# Shaping an antibody against an ArsR family regulator

The target is an ArsR family transcriptional regulator from Alphaproteobacteria: MMPLDLLRENSEAMANRLRILSHPDRLLMLCRMSDEEVTVGELVELTGMSQSAVSQHLAKFRDMGLVTVRPDAQTRYYKLVDNDVRQIILALWEICQAGMSGAPDSCASA

The starting antibody Fv, numbered sequentially along each chain (H: heavy, L: light, target residues unprefixed), is: VH: QITLKESGPTLVKPTQTLTLTCTFSGFSLATALALVSWIRQPPGKALEWLALILTTGNVWNNPSLKSRLTVTKDTSKNQVVLTMTNMDPVDTATYYCARFHIIPGFVYWGQGTLVTVSS VL: DIQMTQSPSSLSTSVGDRVTITCRASQGISNRLAWYQQKPGKAPKLLIYEASLLRSGVASRFSGSGSGTDFTFTISSLQPEDVATYFCQQDYGTPFTFGQGTKLEIK

Co-folded model of the target and the binder:
């Protein structure tokens, strides 16, 4: 029995989370909803995507169990509930903010 | 409902050490991965950011005050503690704790506590 | 450190007037700028984030614009309850820094 096969299976869930985060708009959306509920309209304003595109991403997040939705009349409120995704987002932010004055819009500055 | 409340002495003599505690309700420091700052405001003056404690427990300090500041968290008591050494009358200010959200920013603030430094 | 300079430091105007406050960063900060309202004896309240996005529950007469180094905060029609001090704040880099504030009063 190869120990690597067991390690591969244990890392699969984290790799799936990294795949979700490997899209600029998804990263921004998940960051915005990590500590506070948001509406589709607020995410449209934040990202500049169409409402249908935002809704498709939210559906994917909900199907994967990353976010919860709270209905209130005609409005849906979304919040990130996955702690692993939230930890990755905070780690990325910490890299960009690690005492660097003048950090660029992107964490991967050239 | 999320609330933050600062507690500690309101009068401190010069050279003494100030200890302030921020107590959280409506979320758990153990599970919420909150980013917490201390921010002060001298009477009639601009807000000054003092420190941010990260989810890891690491602390980013305002460089101008780094040697005087210690910030720790106690997740079992749901508290963040600021310690500031060698207090001086210029440190007289209202001290706030606030929860930082990467987006949109400092959303939740305590009511603030005025600390007066005088003989 | 990134210095935030507000103008004017105080402003006295009439109900219904348009109010404009500017904030300048000492270096480019992209859109990492927020505007806060603070009433006497109270903690600041976040009004605008990402330079131009209005917080949920904040009146639509408040707006913000700008990017890079020059930012503007506007109240389209001043109301009596808008009497307060207004601050800009950057979170582009540490230390996070605030403007010195603009005290807004009604004539």
């Amino acid at each position: 029995m190869m120990p690597l096969d067991l390690l591969r299976e244990n890392s699969e869930a984290m790799a799936n989370r990294l795949r979700i985060l490997s899209h600029p708009d998804r990263l921004l959306m998940l960051c915005r909803m990590s500590d506070e509920e948001v509406t589709v309209g607020e995410l449209v304003e934040l990202t500049g995507m169409s409402q249908s595109a935002v809704s498709q991403h939210l559906a994917k997040f909900r199907d994967m169990g990353l976010v919860t939705v709270r209905p209130d009349a005609q409005t849906r409120y979304y919040k990130l509930v996955d702690n692993d995704v939230r930890q990755i987002i905070l780690a990325l932010w910490e890299i960009c903010q690690a005492g660097m004055s003048g950090a660029p819009d992107s964490c991967a500055s050239a | 409902q999320i609330t933050l409340k600062e507690s500690g002495p309101t009068l401190v003599k010069p050279t003494q050490t100030l200890t302030l505690t921020c107590t959280f309700s409506g979320f758990s420091l153990a599970t919420a991965l909150a980013l917490v700052s201390w921010i002060r405001q001298p009477p009639g003056k601009a807000l000054e950011w003092l420190a941010l404690i990260l989810t890891t427990g690491n602390v980013w300090n305002n460089p101008s005050l780094k040697s005087r500041l210690t910030v720790t968290k106690d997740t079992s008591k749901n508290q963040v503690v600021l310690t500031m050494t060698n207090m001086d009358p210029v440190d007289t200010a209202t001290y706030y704790c606030a929860r930082f959200h990467i987006i949109p920013g400092f959303v939740y603030w305590g009511q603030g506590t005025l600390v007066t430094v005088s003989s | 450190d990134i210095q935030m300079t507000q103008s004017p430091s105080s402003l006295s105007t009439s109900v219904g007037d348009r109010v404009t406050i500017t904030c300048r960063a000492s270096q480019g900060i992209s859109n990492r700028l927020a505007w806060y309202q603070q009433k006497p004896g109270k903690a600041p309240k976040l009004l605008i984030y990402e330079a131009s996005l209005l917080r949920s529950g904040v009146a639509s007469r408040f707006s913000g614009s700008g990017s890079g180094t020059d930012f503007t905060f506007t109240i389209s029609s001043l109301q009596p309850e808008d009497v307060a001090t207004y601050f800009c704040q950057q979170d582009y880099g540490t230390p996070f820094t605030f403007g010195q504030g603009t005290k807004l009063e009604i004539k």

All structures and binding effects described here are predicted by computation, not measured in a laboratory.

## The heavy-chain loops and their light-chain neighbors

What happens when H:I102W and L:G93L enlarge two residues at once? Predicted affinity is much lower, and the starting design remains the current lead. H:I102 rests against C31, L90 and W93, while L:G93 only grazes Q97 and M100. Tryptophan may be too bulky here, but the variant cannot be placed reliably on the target, so the cause is uncertain.

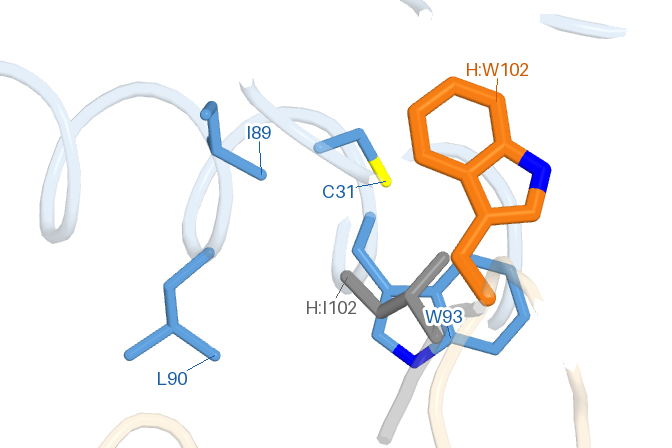
H:I102W beside C31, L90 and W93, with the old side chain gray, the new one orange and target residues blue. These views use one predicted model apiece and draw its polar contacts as dashes; a bond that most other predictions lack is treated as absent in the text.

How do H:A32G, H:N58T and H:P104V fare together? Predicted affinity increases, and all three are kept. Proline only brushes R32 and E36, whereas valine packs against R32, and nearby H:H101 gains hydrogen bonds to the backbone of R32 and S34. Removing the rigid proline may let CDR-H3 settle closer, although the other substitutions, which add no contacts of their own, could contribute.

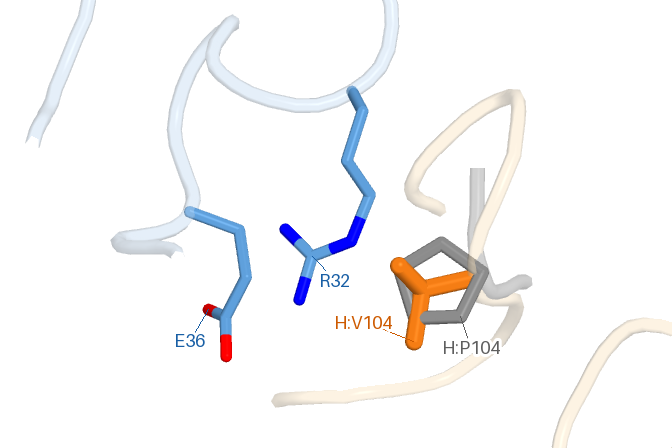
H:P104V with R32 and E36.

What about H:I103P with L:R55Y and L:S56T? This variant is expected to be a far weaker binder and is discarded. In the current lead, H:I103 lies against C31 and R32, L:R55 forms a salt bridge with E36, and the L:S56 backbone hydrogen-bonds to E42. No dependable complex emerges, but proline could distort the loop, and tyrosine cannot supply arginine's charge.

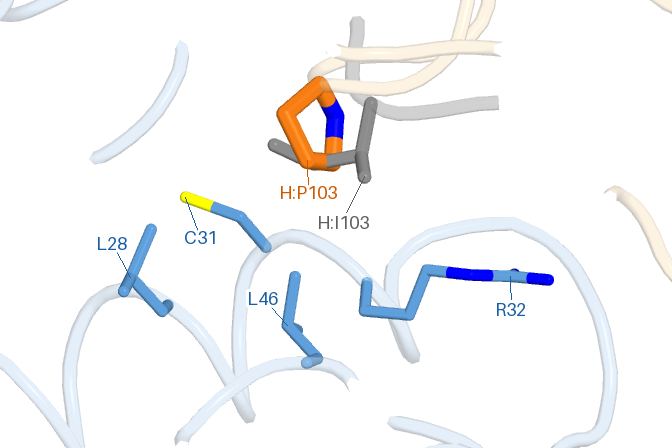
H:I103P among L28, C31, R32 and L46.

Do L:N31K and L:T94N make a difference? The pair is computed to be favorable and joins the current lead. Neither asparagine nor lysine at L:31 holds a steady target contact, and L:N94 leans on M100 just as threonine does. The contacts do not explain the gain.

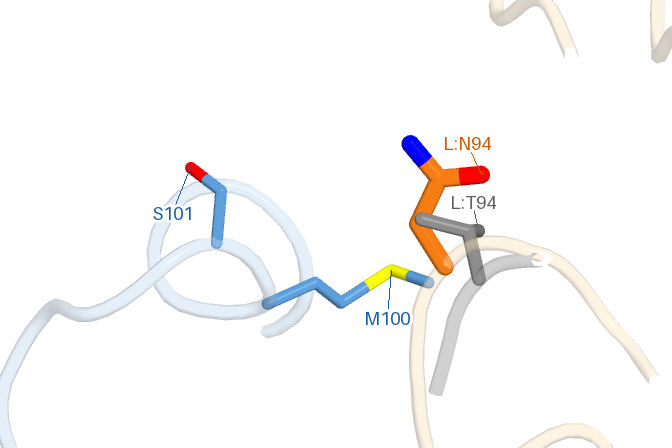
L:T94N next to M100 and S101.

What follows from combining H:I102L, H:I103N and H:Y108W? Predicted affinity decreases sharply, so the current lead stands. Leucine keeps C31 and W93 and adds L90, while tryptophan trades a hydrogen bond to E36 for packing on D35. Asparagine at H:103 keeps C31 but loses R32 and L46. A polar amide plausibly suits this greasy spot poorly, though its effect is not isolated.

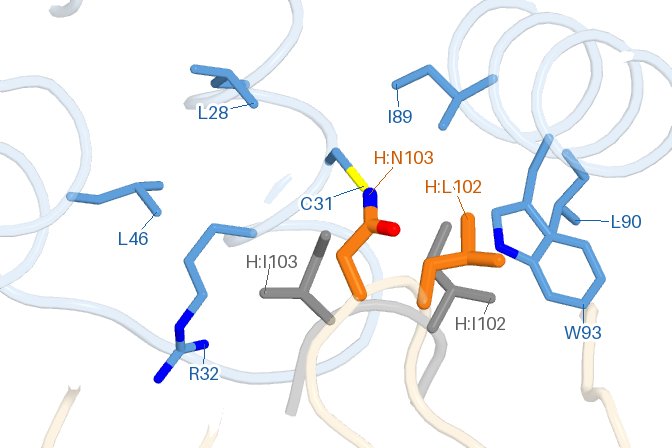
H:I102L and H:I103N with C31, R32, L46, L90 and W93.

## The R86 helix and the patch around L46

How does H:L33N do by itself? It gives a better predicted binder and is retained. Leucine's packing on R86, Q87 and L90 disappears, and the backbones of H:N33 and H:G32 now hydrogen-bond to R86. L:N94 also gains a bond to the M100 backbone. Positioning the main chain near R86 seems to matter more than covering it with a hydrophobic side chain.

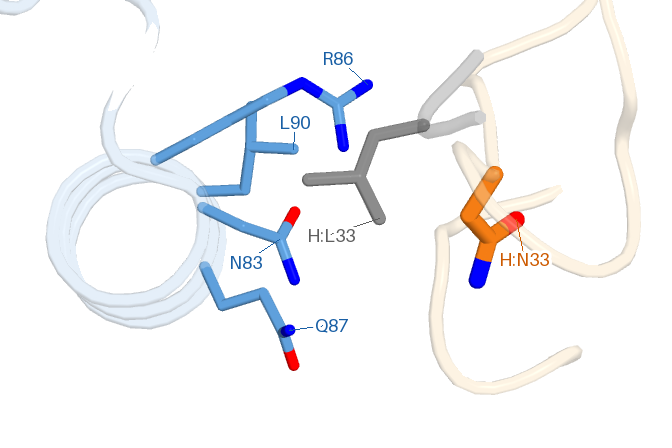
H:L33N facing N83, R86, Q87 and L90.

Where do H:L54V, L:Y49A and L:L53I take the design? Predicted affinity is far lower, and none is kept. The two leucine replacements preserve their contacts, with E94 and with E45 and L46 respectively. Alanine, however, gives up tyrosine's packing on R32 and its hydrogen bonds to R32 and E42. Losing both ring and hydroxyl from this framework position is the likeliest explanation, though the substitutions are not separated.

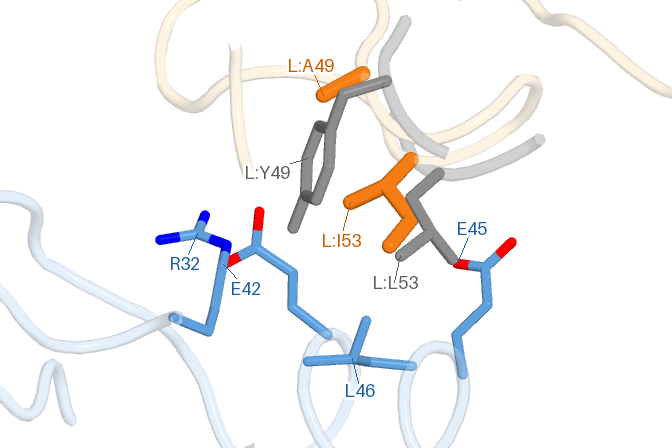
L:L53I and L:Y49A near R32, E42, E45 and L46.

What should we expect from L:E50V plus L:G93R? Predicted affinity is essentially unchanged, and the current lead stays. Valine meets L46 as glutamate does, and arginine merely skims M100 and D105. Both substitutions make the binder more positive, but neither creates a firm new contact.

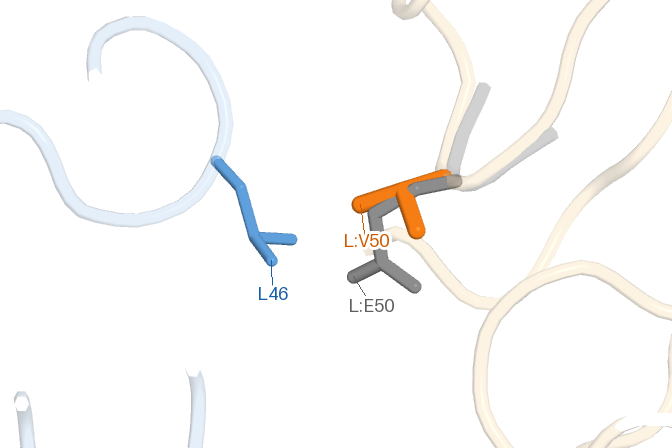
L:E50V beside L46.

And if H:G32A, H:W60F and H:I103L arrive together? The combination is computed to be unfavorable and is dropped. Alanine preserves the backbone bond to R86. Phenylalanine holds Q97 but no longer reaches W93, M100 or S101, and leucine keeps R32 and L46 but stops packing on C31. Even a change in branching may loosen the fit, although the cost cannot be assigned to one position.

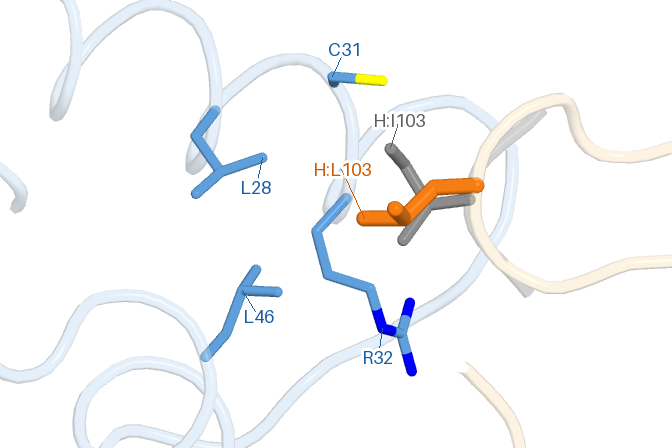
H:I103L with L28, C31, R32 and L46.

Does H:F27H alone shift the balance? It is computed to be about neutral and is not adopted. Phenylalanine scarcely reaches R86, and histidine has no lasting contact, which suggests a peripheral position. The H:G32 backbone bond to R86 also goes, without evident cost.

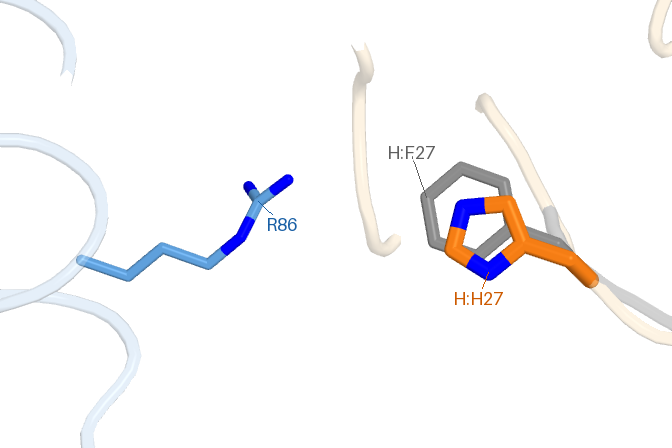
H:F27H near R86.

What comes of H:G32Q, H:Y108W and L:P95S? Predicted affinity is higher, making this variant the current lead. The H:Q32 backbone bonds to Q87 as well as R86, and the H:T31 backbone gains a bond to N83. H:W108 loses tyrosine's hydrogen bond to E36 but spreads its larger ring over D35 and E36, while L:S95 has no steady contact. Together, the gains appear to outweigh some lost contacts with M100.

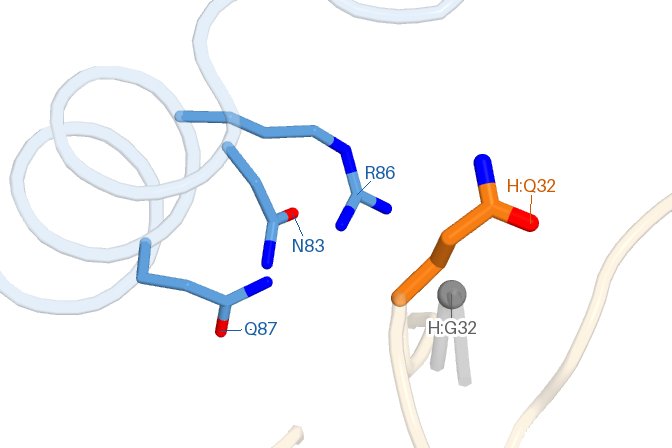
H:G32Q alongside N83, R86 and Q87.

## Around the W93 helix and the D35 loop

How does the interface respond to H:L35N, H:F100M and L:L54H? The variant is a poorer predicted binder and is set aside. Methionine still meets W93, and histidine adds hydrogen bonds to E45. But asparagine makes only glancing contact where leucine packs on W93 and E94, and H:T55 loses its bonds to E94 as H:T56 gains one. Thinner hydrophobic cover on W93 may outweigh the new polar contacts.

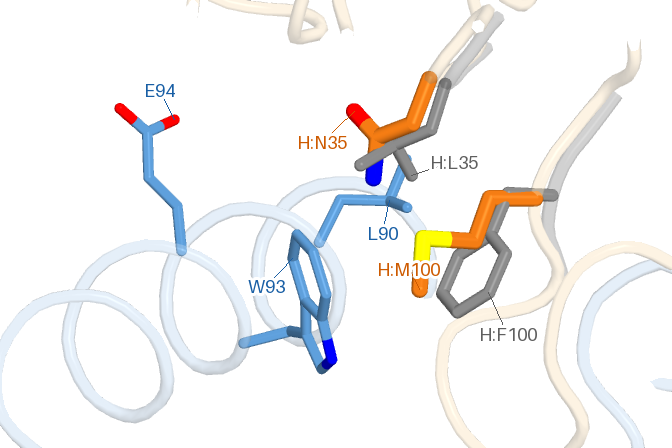
H:L35N and H:F100M with L90, W93 and E94.

What is the net effect of H:N33G, H:W60F and L:D91T? Predicted affinity stays about level, and the current lead is retained. Glycine keeps the backbone bond to R86, which needs no side chain. Phenylalanine again loses W93, and threonine loses the bond to Q97, but L:N94 picks up Q97 and L:Y92 reaches the target's P104. Either these gains compensate or the lost contacts matter little.

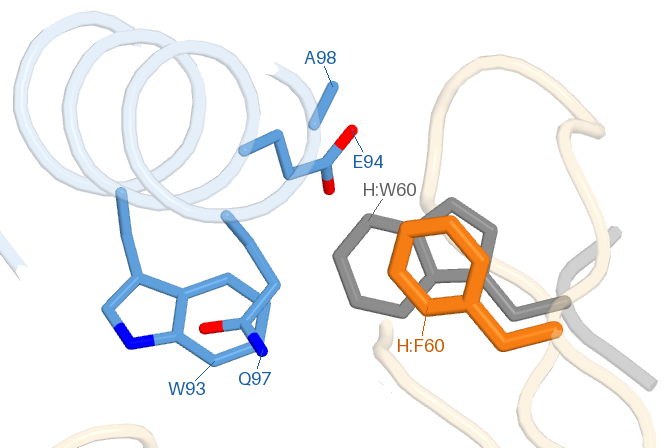
H:W60F beside W93, E94, Q97 and A98.

What does H:Q32S do on its own? It is expected to give a comparable binder, and glutamine stays. Serine maintains the backbone bond to R86, while the bond to Q87 and that between H:T31 and N83 disappear. Those outlying bonds probably contribute little, a caution against crediting glutamine alone for the earlier gain.

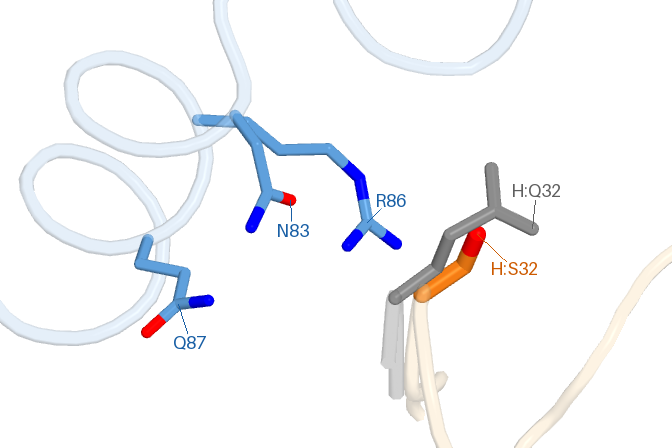
H:Q32S with N83, R86 and Q87.

Which way do H:H101N and L:G93M move the prediction? Predicted affinity decreases, and neither is carried forward. Histidine hydrogen-bonds to the backbone of R32 and S34 and packs on R32 and D35, whereas asparagine hardly engages this stretch. Methionine keeps the backbone bond to Q97 and adds packing on M100, so the missing histidine is the more plausible cause.

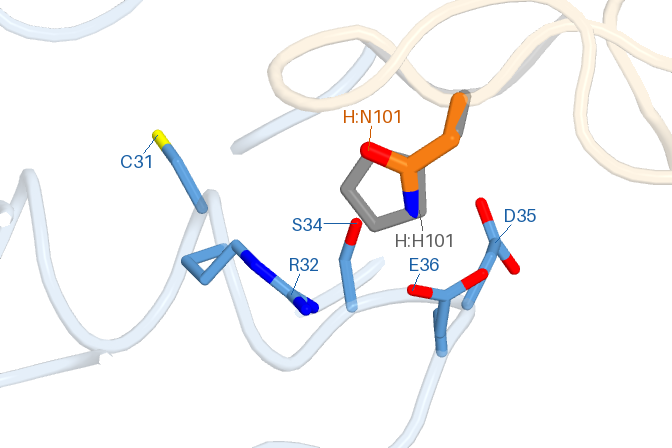
H:H101N near R32, S34, D35 and E36.

What happens with H:L35R and L:S56F? The variant is expected to be a weaker binder, leaving the current lead in place. Arginine forms a salt bridge with D35 and packs on L90 and W93, while phenylalanine exchanges serine's hydrogen bond to E42 for contact with T39 and Y77. Burying a charge beside hydrophobic residues may cost more than the salt bridge returns, though the light-chain substitution could also be responsible.

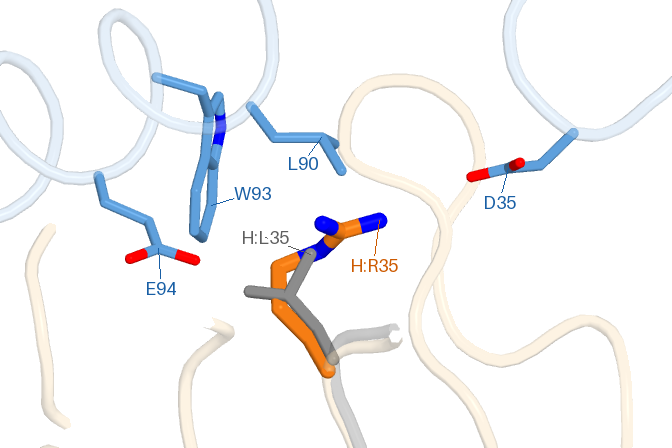
H:L35R among D35, L90, W93 and E94.

## The whole interface

The best design overall has this sequence: VH: QITLKESGPTLVKPTQTLTLTCTFSGFSLATQNALVSWIRQPPGKALEWLALILTTGTVWNNPSLKSRLTVTKDTSKNQVVLTMTNMDPVDTATYYCARFHIIVGFVWWGQGTLVTVSS VL: DIQMTQSPSSLSTSVGDRVTITCRASQGISKRLAWYQQKPGKAPKLLIYEASLLRSGVASRFSGSGSGTDFTFTISSLQPEDVATYFCQQDYGNSFTFGQGTKLEIK

It is a far better predicted binder than the start, carrying H:A32Q (by way of glycine), H:L33N, H:N58T, H:P104V, H:Y108W, L:N31K, L:T94N and L:P95S. Only H:L33N shows its benefit in isolation.

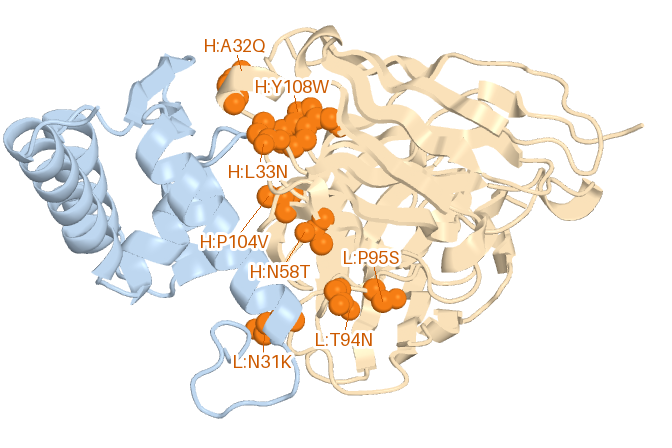
The final complex, with the target pale blue, the binder pale orange and side chains that differ from the start as orange spheres.

So what does this target want from a binder? The predictions favor a closely fitted hydrophobic center, with isoleucines at H:102 and H:103 covering C31, R32, L46, L90 and W93, and with H:L35 and H:F100 against W93. Along R32 to E36, they favor hydrogen-bonding rings at H:H101 and L:Y49, packing from H:V104 and H:W108, and salt bridges from H:R99 and L:R55. Near R86, they favor backbone hydrogen bonds, with asparagine preferred over leucine at H:33 and either glutamine or serine at H:32.

The warnings come from combined substitutions, so each is an inference. The predictions argue against great bulk at H:102, proline or a polar residue at H:103, polar or charged residues at H:35, and removing the ring at H:101 or L:49.